The target was an AbrB/MazE/SpoVT family DNA-binding domain-containing protein from Nitrososphaerota.

Target sequence: MPKAVSVTKKIGKTFKQYGRVTIPQKMLKHSKRREVTVVLEDMRYVFEADKYGRIYLPPEIRQRVEDMQVIEVATSDGNVLVKFKRF

Starting antibody Fv, numbered sequentially along each chain: VH: QVQLKQSGPGLVAPSQSLSITCTVSGFSLTDSEVSWVRQPPGKGLEWLGVIWGSGSTYYNSALKSRLTISKDNSKSQVFLKMNSLQSEDTARYYCASALDEDVEMEYWGQGTSVTVSA VL: DVLMTQSPLSLPVSLGDQASISCRSSQSLLDDDGKAYLEWYLQKPGQSPKLLIYKVSDRFSGVPNRFSGSGSGTDFTLKISRVEAEDLGVYYCFQTLQYPYTFGGGTKLEIK

All structures and binding effects here were computed, and none was measured.

The first variant put valine in place of light Leu97 and asparagine in place of light Gln98, in CDR-L3. Leu97 had rested against target Arg20 and made backbone hydrogen bonds to target Arg54 and Tyr56, while Gln98 contacted target Tyr18 and Arg20. Checked in silico, the pair looked like a downgrade. Asn98 kept its partners, but Val97 made only a backbone bond to target Arg20, so the shorter side chains probably seated this version of the loop less well.

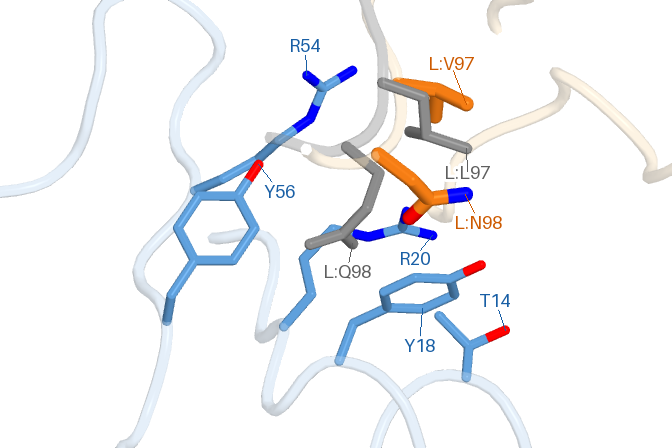
Light Val97 and Asn98 near target Tyr18, Arg20, Arg54 and Tyr56, with old side chains gray, new ones orange and target residues blue. These views use one predicted model apiece and draw its polar contacts as dashes; the text counts only contacts that most of the models share.

Next came tyrosine in place of light Asp32 and glutamine in place of light Tyr37, in CDR-L1. Asp32 had formed a salt bridge with target Lys9, and Tyr37 had leaned on target Tyr52. This variant's predicted hold was far weaker. No reliable pose emerged, so the lost charge and ring were only suspects.

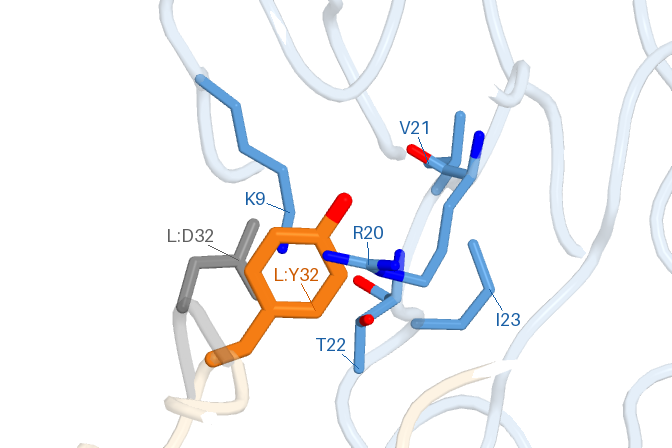
Light Tyr32 overlaid on the parent pose, near target Lys9, Arg20 and Thr22.

Asparagine in place of heavy Ser54, a CDR-H2 residue hydrogen-bonded to target Glu48, was paired with glutamate in place of light Asp33, which grazed target Thr22. By prediction, this variant might well bind less tightly than the parent sequence. Asn54 kept the bond, Glu33 reached target Lys9, and light Asp32 gained contact with target Thr22. However, light Asp31 lost its salt bridge to target Arg54, which may have outweighed those gains.

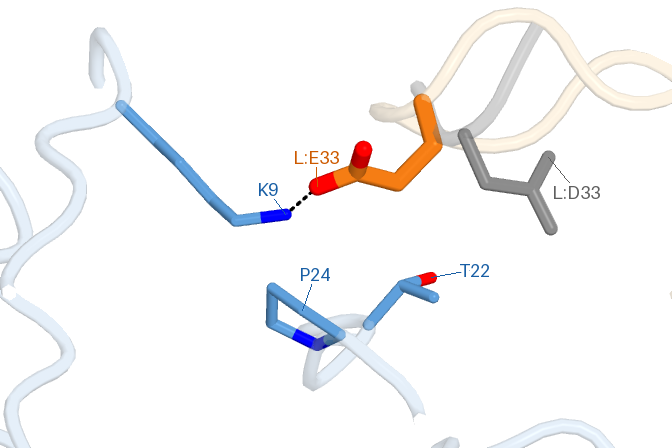
Light Glu33 near target Lys9, Thr22 and Pro24.

Another variant had asparagine in place of heavy Asp102, glycine in place of light Asp31 and arginine in place of light Thr96. Asp102 had skimmed target Tyr52, Asp31 had bridged target Arg20 and Arg54 and bonded to Thr22, and Thr96 had a backbone bond to target Arg54. Computed affinity trailed the parent's badly, with no trustworthy pose. Removing an acid and adding a base beside two target arginines plausibly spoiled the charge match.

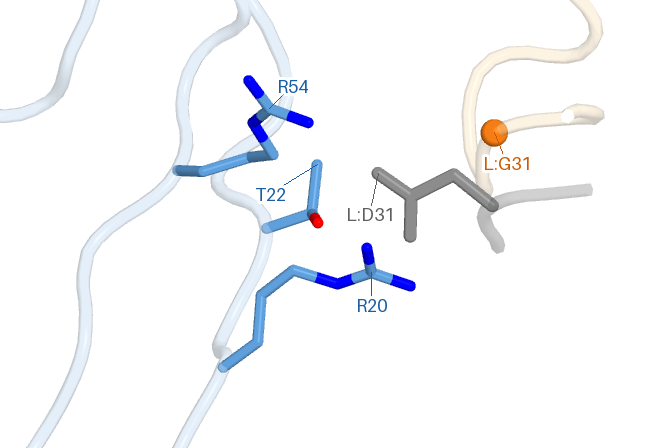
Light Gly31 near target Arg20, Thr22 and Arg54.

Proline in place of heavy Asp100, which brushed target Lys51, came with leucine in place of light Asp31 and phenylalanine in place of light Tyr37, the partners of the target's arginines and Tyr52 respectively. The model said these greatly weakened the interface, and it could not place the binder confidently. Leucine's inability to form salt bridges was one likely cause, though proline's rigidity or the missing hydroxyl could have contributed.

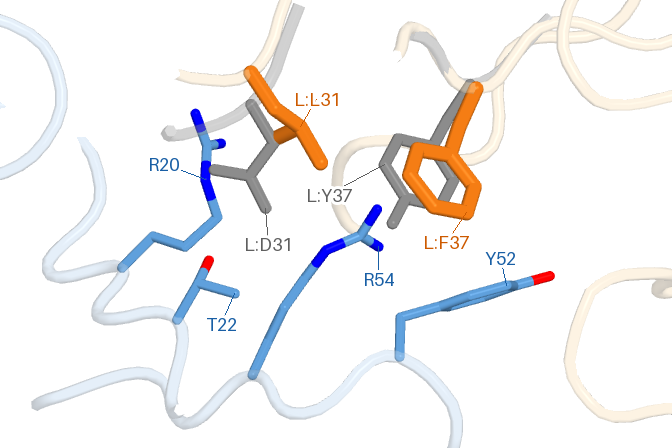
Light Leu31 and Phe37 overlaid on the parent pose, near target Arg20, Thr22, Tyr52 and Arg54.

Then came aspartate in place of heavy Ser54, isoleucine in place of light Tyr37 and asparagine in place of light Gln98. On the target, the serine had touched Glu48, the tyrosine Tyr52, and the glutamine Tyr18 and Arg20. Carrying these, the antibody was expected to be a much weaker binder. Its pose was uncertain, but repulsion from target Glu48 and the missing ring were reasonable explanations.

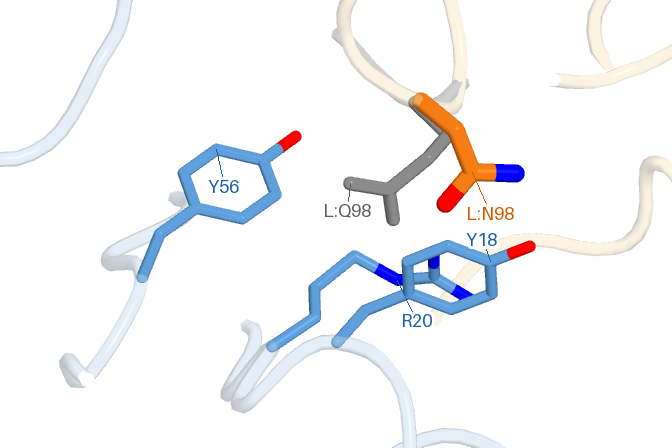
Light Asn98 overlaid on the parent pose, near target Tyr18, Arg20 and Tyr56.

Still working from the starting sequence, the next variant put tryptophan in place of light Gln27, which had bonded to target Tyr18, and valine in place of both light Thr96 and Leu97, which together contacted target Arg20, Arg54 and Tyr56. In silico it looked like an upgrade, and it became the parent sequence. Trp27 lay against target Lys13, Gln17 and Tyr18 and hydrogen-bonded to target Thr14. Val96 kept its backbone bond and added packing against target Tyr52, while Val97 touched target Arg54 and made backbone bonds to target Arg20 and Tyr56. The broad indole covering the target's helix plausibly helped, although no edit was tested alone.

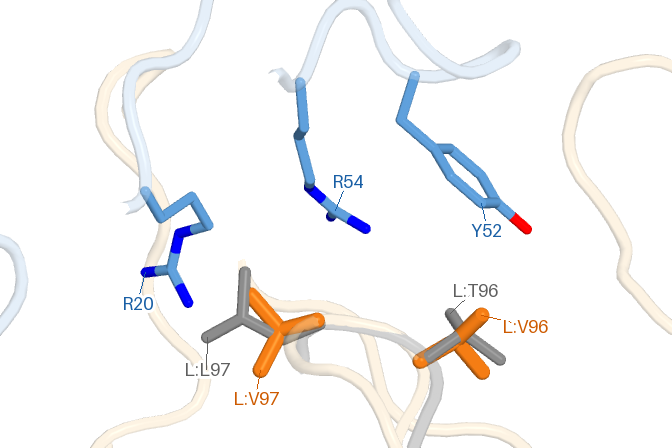
Light Val96 and Val97 near target Arg20, Tyr52 and Arg54.

Phenylalanine then went in place of both light Asp32, now touching target Lys9 and Thr22, and light Tyr37, still against target Tyr52. The modelled hold on the target was far weaker. Both rings retained the packing, but the Lys9 salt bridge vanished and light Val97 came off target Arg54. Bulk apparently could not replace the lost charge, the lost hydroxyl, or both.

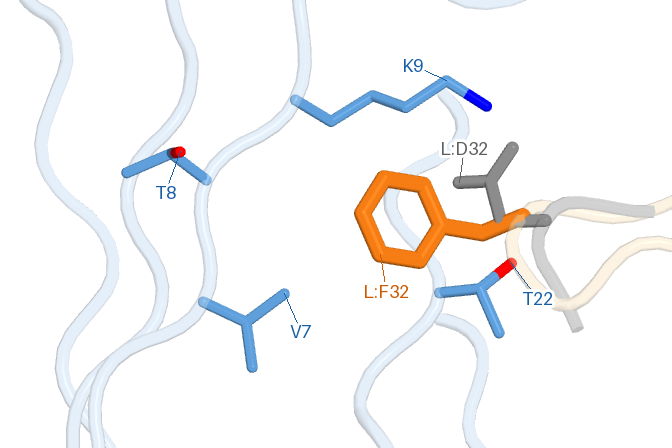
Light Phe32 near target Val7, Thr8, Lys9 and Thr22.

The following variant had phenylalanine in place of heavy Trp52, leucine in place of heavy Glu101 and serine in place of light Asp32. Trp52 had covered target Glu48, Ala49 and Asp50, Glu101 had hardly reached target Lys51 and Tyr52, and Asp32 had paired with target Lys9. The prediction was that it might well bind far less tightly than the parent. Phe52 touched only target Asp50, Leu101 stayed peripheral, and Ser32 hydrogen-bonded to target Lys9. Trading a salt bridge for a neutral bond probably hurt, perhaps along with the reduced packing.

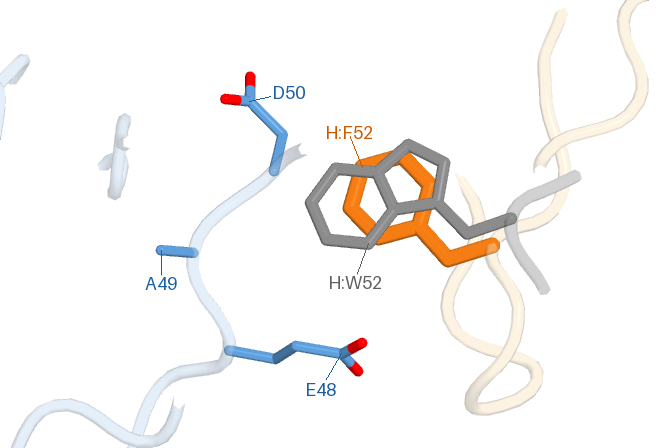
Heavy Phe52 near target Glu48, Ala49 and Asp50.

Isoleucine in place of light Leu30, which grazed target Arg20, accompanied glycine in place of light Asp32, the partner of target Lys9 and Thr22. Predicted affinity fell far short of the parent's. There was no dependable pose to inspect, but glycine removed the acid and may have loosened CDR-L1.

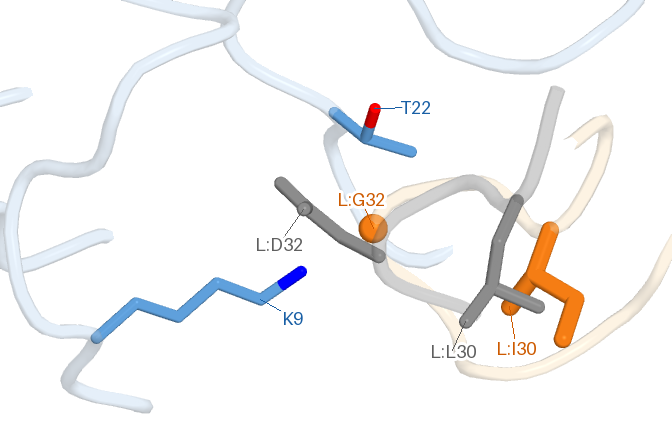
Light Ile30 and Gly32 with target Lys9 and Thr22.

Arginine in place of heavy Glu104, a CDR-H3 residue hydrogen-bonded to target Tyr52, was combined with glycine in place of light Asp31, which bridged target Arg20 and Arg54. According to the model, the interface weakened sharply and the pose became uncertain. Both edits made the binder more positive, which probably suited this basic surface poorly.

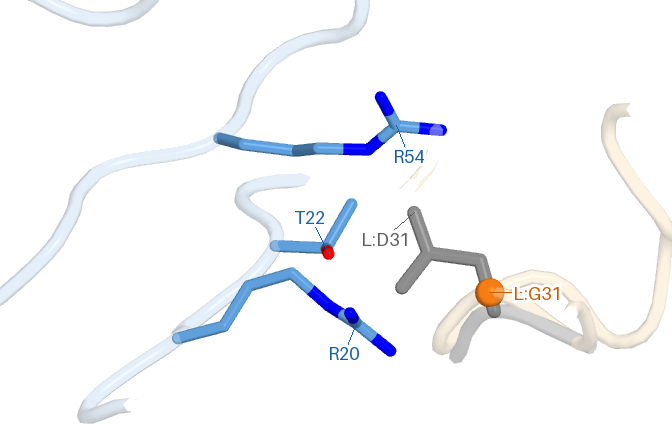
Light Gly31 overlaid on the parent pose, near target Arg20, Thr22 and Arg54.

Next were glycine in place of light Leu30 and asparagine in place of light Tyr101. Leu30 had only brushed target Arg20, and Tyr101 had skimmed target Asp50, Tyr52 and Arg54. With these edits, the antibody was predicted to be a far weaker binder, without a convincing pose. Such faint contacts did not explain the drop, so the old side chains may have supported the binder's own loops.

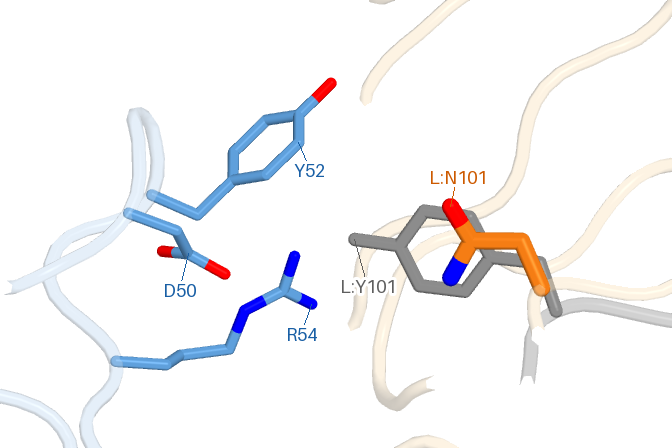
Light Asn101 near target Asp50, Tyr52 and Arg54.

Leucine in place of heavy Glu104 came with asparagine in place of light Gln98. Glu104 had bonded to target Tyr52, and Gln98 had contacted target Tyr18, Arg20 and Tyr56. The computational check suggested an upgrade, and both edits joined the parent sequence. Leu104 made only glancing contact, and Asn98 kept target Tyr18 and Arg20. Elsewhere, heavy Asp100 and light Leu30 gained backbone bonds to target Lys51 and Arg20 respectively, while heavy Trp52 shifted toward target Lys51 and heavy Ser54 lost its bond to target Glu48. The benefit seemed to be indirect, coming from resettled loops.

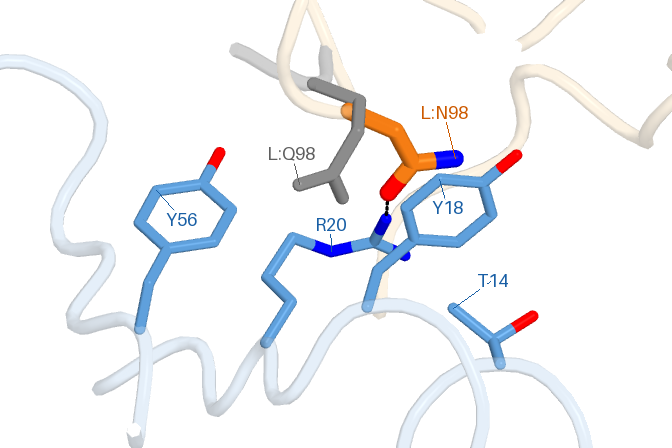
Light Asn98 near target Thr14, Tyr18, Arg20 and Tyr56.

The light chain then received asparagine in place of Tyr37, glutamine in place of Tyr99 and leucine in place of Tyr101. The first two had rested on target Tyr52 and Tyr56 respectively, and the third had lightly touched that region. This variant's computed hold was much weaker. Gln99 still met target Tyr56, but Asn37 scarcely reached the target and Leu101 had no stable contact. New heavy-chain contacts apparently could not make up for the lost rings.

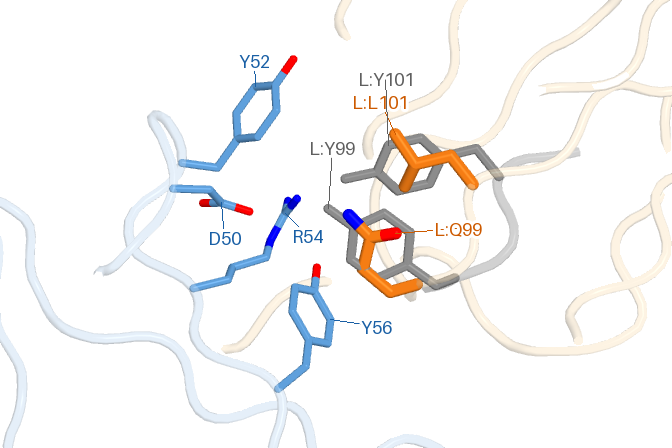
Light Gln99 and Leu101 with target Asp50, Tyr52, Arg54 and Tyr56.

In CDR-H2, leucine went in place of heavy Trp52, then against target Asp50, Lys51 and Tyr52, and arginine in place of heavy Ser54, which touched target Glu48. As modelled, this variant might well bind more tightly than the parent sequence, and it was kept. Leu52 nestled against target Glu48 and Asp50. Heavy Arg54 formed a salt bridge with target Glu35, despite lying against the like-charged target Arg33, and heavy Gly53, Arg54 and Ser56 made backbone bonds to target Glu48. Arginine's reach and a closer-fitting loop probably outweighed the loss of a salt bridge between heavy Glu33 and target Lys51.

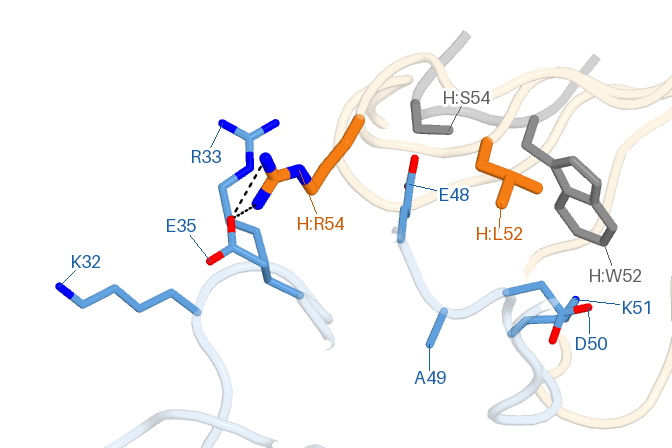
Heavy Leu52 and Arg54 near target Arg33, Glu35, Glu48 and Asp50.

That variant was the best overall, with a confidently modelled interface and far better predicted binding than the start. It carried heavy Leu52, Arg54 and Leu104, and light Trp27, Val96, Val97 and Asn98.

Final sequence: VH: QVQLKQSGPGLVAPSQSLSITCTVSGFSLTDSEVSWVRQPPGKGLEWLGVILGRGSTYYNSALKSRLTISKDNSKSQVFLKMNSLQSEDTARYYCASALDEDVLMEYWGQGTSVTVSA VL: DVLMTQSPLSLPVSLGDQASISCRSSWSLLDDDGKAYLEWYLQKPGQSPKLLIYKVSDRFSGVPNRFSGSGSGTDFTLKISRVEAEDLGVYYCFQVVNYPYTFGGGTKLEIK

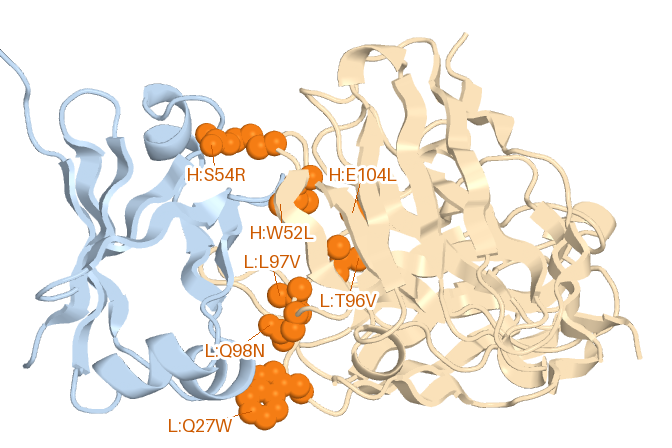
The final complex, with the target pale blue, the binder pale orange and side chains that differ from the start as orange spheres.

For this target, the predictions favored aspartates at light 31 and 32, facing target Arg20, Arg54 and Lys9, and tyrosines at light 37 and 99, against target Tyr52 and Tyr56. They also favored a large aromatic at light 27 over the target's helix, with compact residues at light 96 to 98 that preserved the loop's hydrogen bonds. On the heavy chain, they preferred leucines at 52 and 104 and a long basic side chain at 54 reaching target Glu35.

Every edit came in a group, and context mattered: light Val97 and Asn98 lost as a pair, yet both ended up in the best design. The clearest things to avoid were replacing light Asp31, Asp32 or Tyr37 and, on thinner evidence, disturbing light Leu30 or Tyr101. Every variant that did so was predicted to bind far more weakly.